# Fitting an antibody to an acidic patch on a DUF86 protein

A surface crowded with aspartate and glutamate poses a chemical problem. Water solvates carboxylates well, so a binder that covers them must make up for the water it displaces. Our site, on a DUF86 domain-containing protein from Bifidobacterium, mixes these acids with aromatic rings and the occasional arginine across helices and loops.

Target sequence: MKTTEKDVLHIVAIVRALHDAQRFLGGLSSEEFAENDEKQNAVAMAIARAGEHVKKLSKEFRESDSGVPWRGVSGMRDWIAHDYDGLDFDRLYYAVTHEVPQVLTTLQPYVEKQARVRLTKKDPFDVPRI

Starting antibody Fv: VH: QVQLQESGPGLVKPSETLSLTCTVSGFDVRRRSSHWVRQAPGKGLEWLGVINRRGKPNYNTPFTSRLTISVDTSKNQFSLKLSSVTAADTAVYYCAREVLIELDHWGQGTLVTVSS VL: EIVLTQSPDFQSVTPKEKVTITCRASQSVSDYLHWYQQKPDQSPKLLIKHATTLESGIPSRFSGSGSGTDFTLTINSLEAEDAATYYCQQSYDYPVTFGQGTKLEIK

Here is the predicted structure of the unmutated complex.
């Protein structure tokens, strides 16, 4: 699969955000998550950050045969940003516990590719910040 | 034991408002999304809408102007109102509970006939 | 709107035989696909959730498979009480939609 350097930066950001979603959810059951507004908000924001970066991936990469359910991740971001009060937290819980692990597994090789690029060239994340 | 039971008038005149109540037991209506589904005689299942745990509804597109779903937490109930009914609204109406995106418990259904 | 198309619409089947019912979604629904059984004059009953997970209390002769757009409900050794109409349902996106149903009869 061919990727651009810009795609790799977005993939790293996606992986970080999805790991944050898992970390914020922790070991909570669906019932415990439904009772915890703080966790709900933290997990929702992490997924929204991931979805933002999915939308910025090149069309070529998203259309590649990666097996990642890009549409589900970006769709959840749209739901969060557009109608947060209508967000279905059972769907959010299901996504984090069942879909996110598959996405992370599929994305791992691209994160490792980024690490090799850093060792041989200037780190793409070493650009000036605003 | 989780149970849902639909109640309301079985006969409604055309142009009037169909009003149904789902009474639930074995769970708190505040903790789950609650759905309405109908089935015209001899036909398949048609999703009408949902009200989520925060009280926000989502309606199937053909019904957005006529359908209201609401919840009464003090009675552990949720309700459906469908205005301006016609014979096409004759159906068995089901309420159902959502758990982790599936409808795991359904009421037994109530037939509503729209007739003059 | 996500359209679910079931196949076949109707099937007459001999007891003890294997039955396969398919559901095709007009776009990917991931594993947000559920199967329901509805016997005459009864409400729908959840059989399979999340494409492949058997609901508690459902006999093990029922199974589900698939992901994305193509899904299958299988009854591995049909029993007489399995005569019913079967529906697939997606919960991936609003509006929630059902397949048109598959009516199963015993020969």

HC and LC mark the antibody's heavy and light chains, each numbered sequentially. Every mutant is built on the best design so far, called the working design, and compared with it. All structures here, and all gains, losses and ties, are computational estimates rather than measurements.

## 1. LC S91T

This replacement adds a methyl group to a CDR-L3 serine whose contacts are unknown, because the starting antibody cannot be placed reliably on the target. Relative to the start, it is predicted to leave complex formation about the same. The mutant's placement is also uncertain, and serine stays.

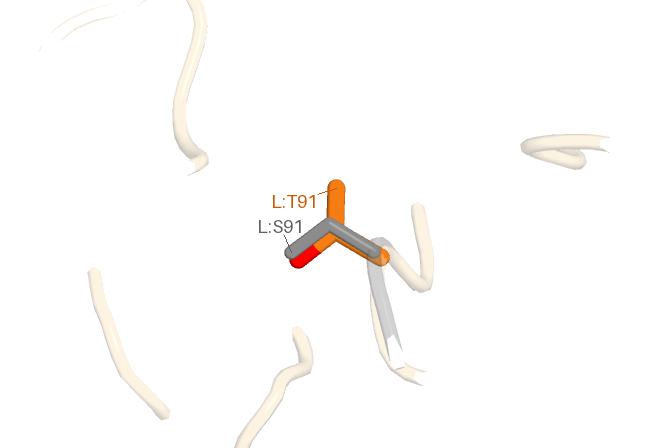
LC S91T, with the old side chain gray and the new one orange; target residues, blue in close-ups, are too distant to appear here. Here and below, any dashes link polar atoms that lie close in one sampled model; the text goes by what most predictions agree on, which may be fewer bonds.

## 2. HC R31K and LC S30N

A CDR-H1 arginine becomes lysine and a CDR-L1 serine becomes asparagine, again with no trustworthy earlier contacts. Benchmarked against the start, the pair ranks higher for predicted binding and gives the new working design.

The complex now has a defined arrangement: HC K31 forms a salt bridge with target E35, and LC N30 hydrogen-bonds to target E99. Both suit an acidic surface, but their contributions cannot be separated.

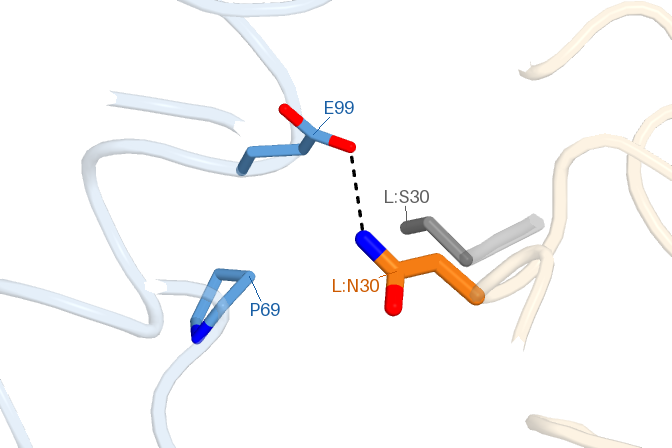
LC S30N with target P69 and E99.

## 3. HC R32T

Threonine replaces a CDR-H1 arginine that forms a salt bridge with target E31. The predicted verdict is an impaired binder, so arginine stays. The mutant has no dependable placement, plausibly because a short, neutral side chain cannot supply that charge pairing.

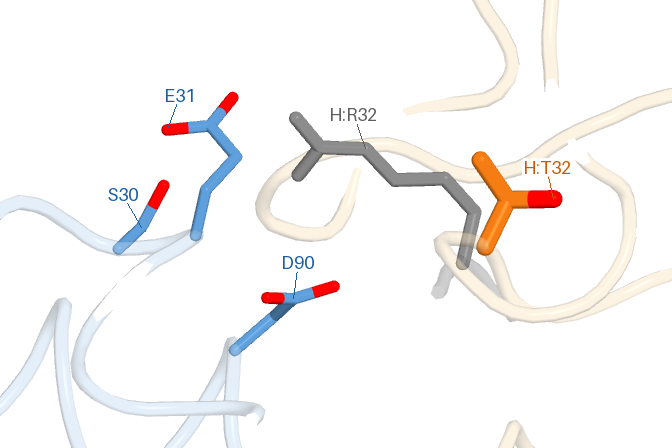
HC R32T with target S30, E31 and D90.

## 4. HC R54F

In CDR-H2, HC R54 lies against target D85 and F89 and forms a salt bridge with the aspartate. With phenylalanine there, the computed outcome is strongly negative for binding. The complex becomes poorly defined, suggesting that an aromatic ring is no substitute for a flexible, positive side chain. Arginine remains.

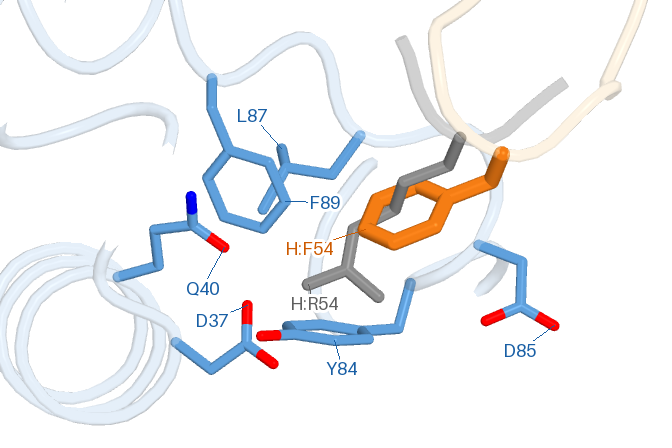
HC R54F amid target residues including Y84, D85 and F89.

## 5. LC Y32L

Leucine replaces a CDR-L1 tyrosine that touches target Y94 and E99 and hydrogen-bonds to the latter. In the prediction this seems to hurt binding, and tyrosine is kept. The new contacts are uncertain, but losing both the ring and its hydroxyl is a likely cause.

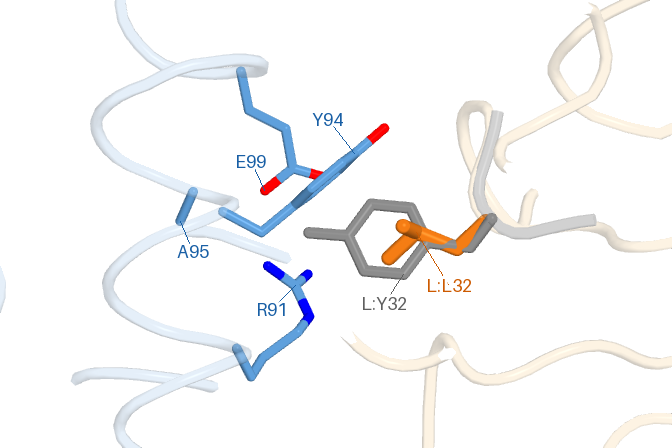
LC Y32L with target R91, Y94, A95 and E99.

## 6. HC R53Q

Glutamine replaces a CDR-H2 arginine that rests against target A34. With this replacement included, the antibody is expected to outbind the working design, so it carries forward.

HC Q53 sits against target D88 and hydrogen-bonds to it. HC S33 also gains a hydrogen bond to that aspartate, and HC R32 now leans on target D90. The arginine had no salt bridge to lose, and the smaller amide may let neighboring residues settle closer.

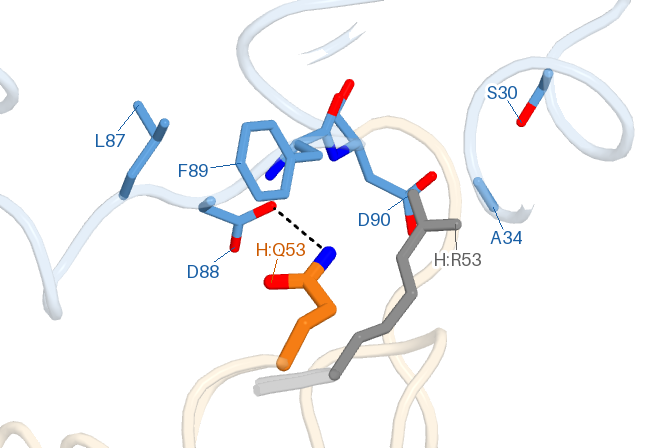
HC R53Q amid target residues including A34, D88 and D90.

## 7. HC N52I

HC N52, in CDR-H2, hydrogen-bonds to the backbone of target D85, G86 and L87. Relative to the working design, isoleucine seems to leave predicted complex formation unaffected.

It nestles against target G86 and D88, while HC K56 loses its packing against target D85. New nonpolar contact may roughly offset the lost bonds. Asparagine stays.

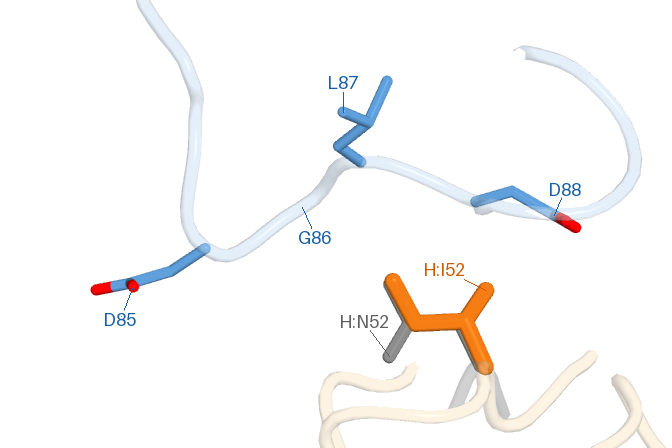
HC N52I with target D85, G86, L87 and D88.

## 8. HC R32N

By now HC R32 hydrogen-bonds to target S30 and forms salt bridges with target E31 and D90. Benchmarked against the working design, the asparagine mutant ranks far lower for computed binding and is dropped. It cannot be positioned with confidence, and its amide probably lacks the reach and charge to span those acids.

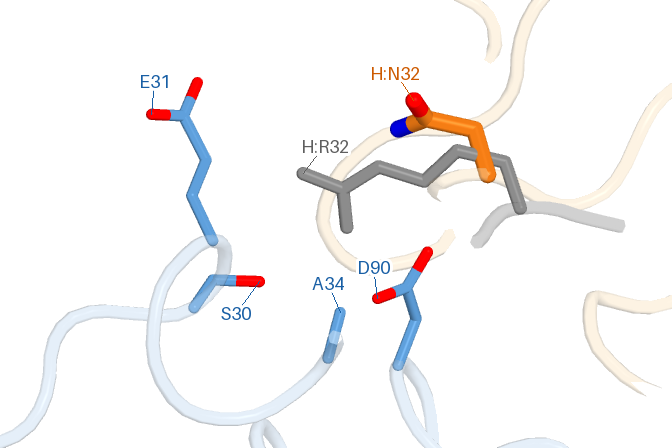
HC R32N with target S30, E31, A34 and D90.

## 9. HC R32P

Proline replaces the same arginine, the partner of target S30, E31 and D90. The modelled verdict is a severely impaired binder, and arginine stays. No reliable arrangement emerges. Proline may strain the loop, but the loss of a long, positive side chain would also explain the threonine and asparagine results.

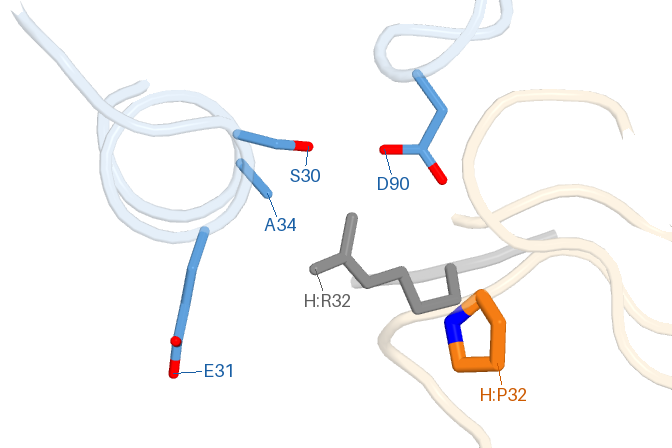
HC R32P with target S30, E31, A34 and D90.

## 10. HC Q53H

Histidine replaces the glutamine that hydrogen-bonds to target D88. The computed outcome is negative for binding, so glutamine remains.

HC H53 instead bonds to target Q40 and touches target F89, while LC Y94 meets target W79. However, HC S33 loses its bond to target D88, HC R32 loses its packing against target D90, and HC E98 comes close to that same acid. The ring may shift the interface into a less favorable fit.

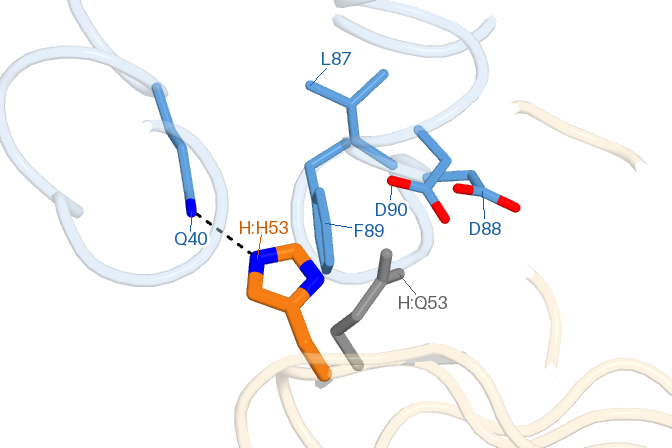
HC Q53H amid target residues including Q40, D88 and F89.

## 11. HC E98Q

In CDR-H3, HC E98 forms a salt bridge with target R91 and sits near the like charge of target D88. Glutamine keeps the shape without the charge. It is predicted to help binding greatly and joins the working design.

HC Q98 hydrogen-bonds to target D88. HC Q53 and the backbone of HC L100 gain bonds to target D90, and the leucine trades contact with target S30 for target Y94. Turning repulsion into a hydrogen bond apparently outweighs the lost salt bridge.

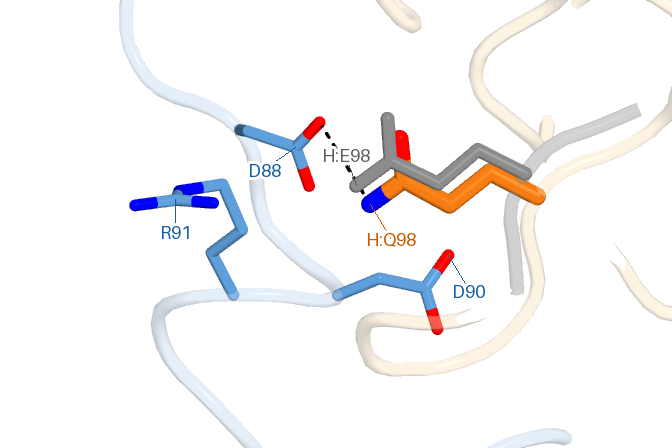
HC E98Q with target D88, D90 and R91.

## 12. HC L100G

This CDR-H3 leucine lies against target Y93 and Y94, and its backbone bonds to target D90. With glycine in its place, predicted binding tracks the working design closely.

The backbone bond survives, though the tyrosine contacts go, as does the packing of HC R32 against target D90. The main chain may matter more than the side chain here. Leucine is retained.

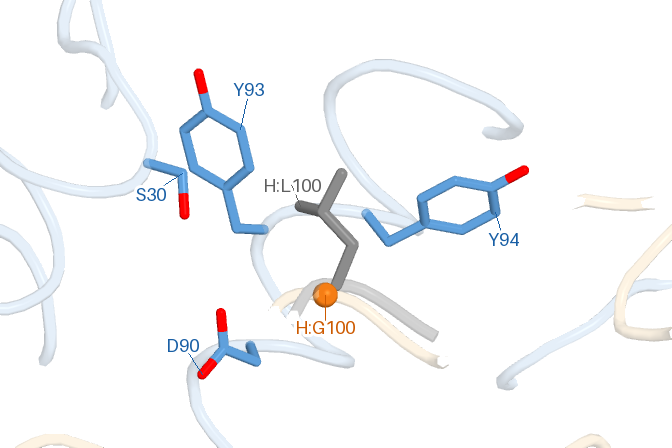
HC L100G with target S30, D90, Y93 and Y94.

## 13. HC R54G and LC H50F

Glycine replaces the arginine resting on target D85 and F89, and phenylalanine replaces a CDR-L2 histidine touching target Y94. Relative to the working design, the pair is predicted to strongly disfavor complex formation, and neither is kept.

LC F50 still meets target Y94, but HC G54 only grazes target D85. HC S33 loses its bond to target D88, and HC N52 its bonds to the backbone of target D85 and L87. That pattern hints at the glycine, although neither replacement is tested alone.

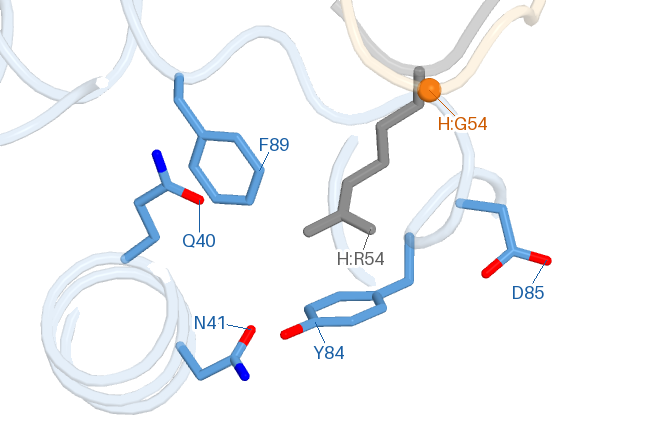
HC R54G amid target residues including Y84, D85 and F89.

## 14. LC S91W

Tryptophan replaces the CDR-L3 serine, whose backbone now hydrogen-bonds to target R91. Benchmarked against the working design, the mutant ranks about equally for predicted binding.

The backbone bond persists and the ring adds contact with that arginine. Lost hydrogen bonds from HC N52 to target G86 and from HC Q53 to target D90 may cancel any gain. Serine stays.

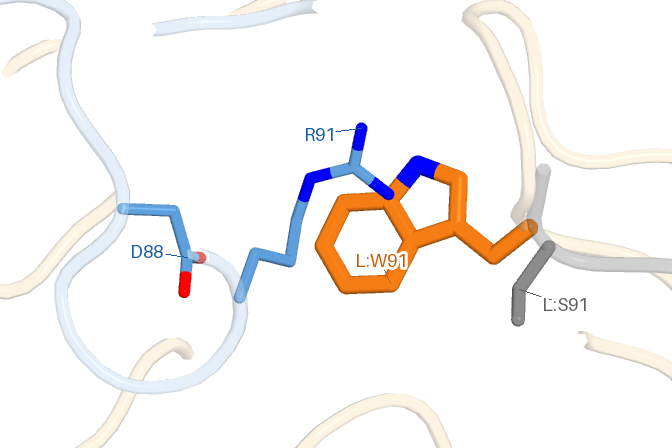
LC S91W with target D88 and R91.

## 15. LC Y94T

Threonine replaces a CDR-L3 tyrosine lying against target W79. The computed verdict is an equivalent binder. Threonine makes no lasting target contact, and HC R32 stops packing against target D90, so these contacts probably contribute little. The working design is unchanged.

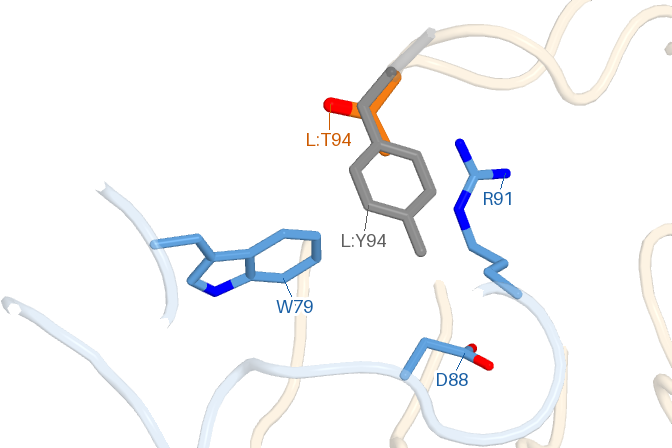
LC Y94T with target W79, D88 and R91.

## 16. HC R54K

Lysine replaces the arginine beside target D85 and F89. The computed outcome is flat for binding, and arginine stays.

Lysine keeps only the contact with target F89, and HC R32 again loses its packing against target D90. Taken with the phenylalanine and glycine mutants, this suggests that either long, positive side chain suits this acidic neighborhood.

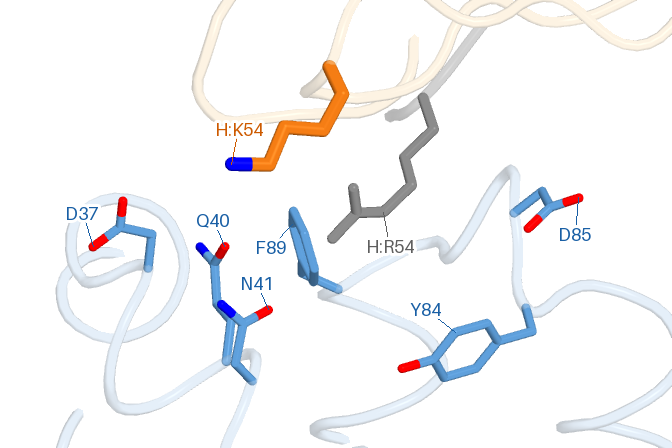
HC R54K amid target residues including D37, D85 and F89.

## 17. LC D93Y

Tyrosine replaces a CDR-L3 aspartate with no consistent target contact. In the model it seems binding-neutral and is not adopted. Tyrosine finds no steady partner either, which likely explains the tie.

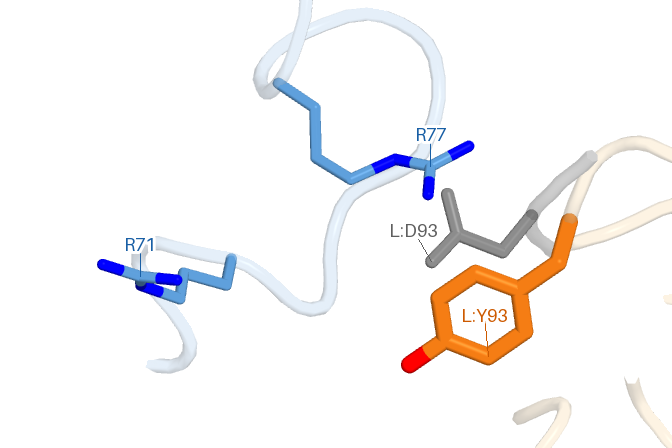
LC D93Y with target R71 and R77.

## The top-ranked design

The best design carries HC R31K, HC R53Q, HC E98Q and LC S30N. It ranks far above the start for predicted binding, with moderate confidence in its modelled interface.

Final sequence: VH: QVQLQESGPGLVKPSETLSLTCTVSGFDVRKRSSHWVRQAPGKGLEWLGVINQRGKPNYNTPFTSRLTISVDTSKNQFSLKLSSVTAADTAVYYCARQVLIELDHWGQGTLVTVSS VL: EIVLTQSPDFQSVTPKEKVTITCRASQSVNDYLHWYQQKPDQSPKLLIKHATTLESGIPSRFSGSGSGTDFTLTINSLEAEDAATYYCQQSYDYPVTFGQGTKLEIK

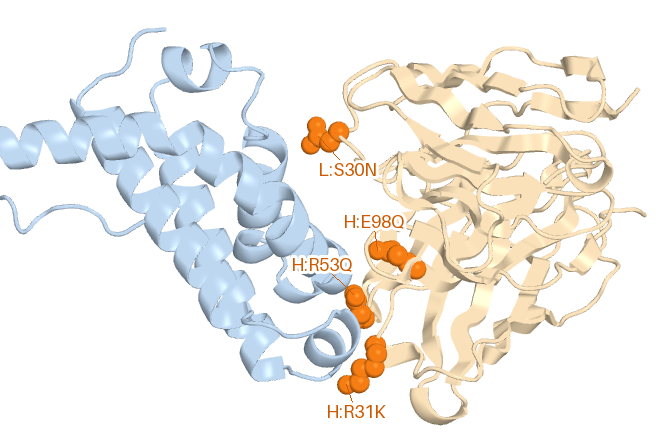
The final complex, with the target pale blue, the antibody pale orange and side chains that differ from the start as orange spheres.

## What this target wants

The predictions favor positive charge at particular places: arginine at HC 32 to span target E31 and D90, and arginine or lysine at HC 54 near target D85 and F89. HC K31 and HC K56 pair with target E35 and D83, respectively, though neither is tested alone.

Around target D88 and D90, they favor neutral hydrogen-bonding groups, notably glutamine at HC 53 and HC 98. At target Y94 and E99, they prefer tyrosine to leucine at LC 32. The replacements tried at HC 52, HC 100 and LC 91, 93 and 94 make little difference.

The models argue against short, neutral residues at HC 32, phenylalanine at HC 54, and arginine or histidine at HC 53. They also strongly disfavor glutamate at HC 98, where a salt bridge comes at the price of sitting beside a target acid.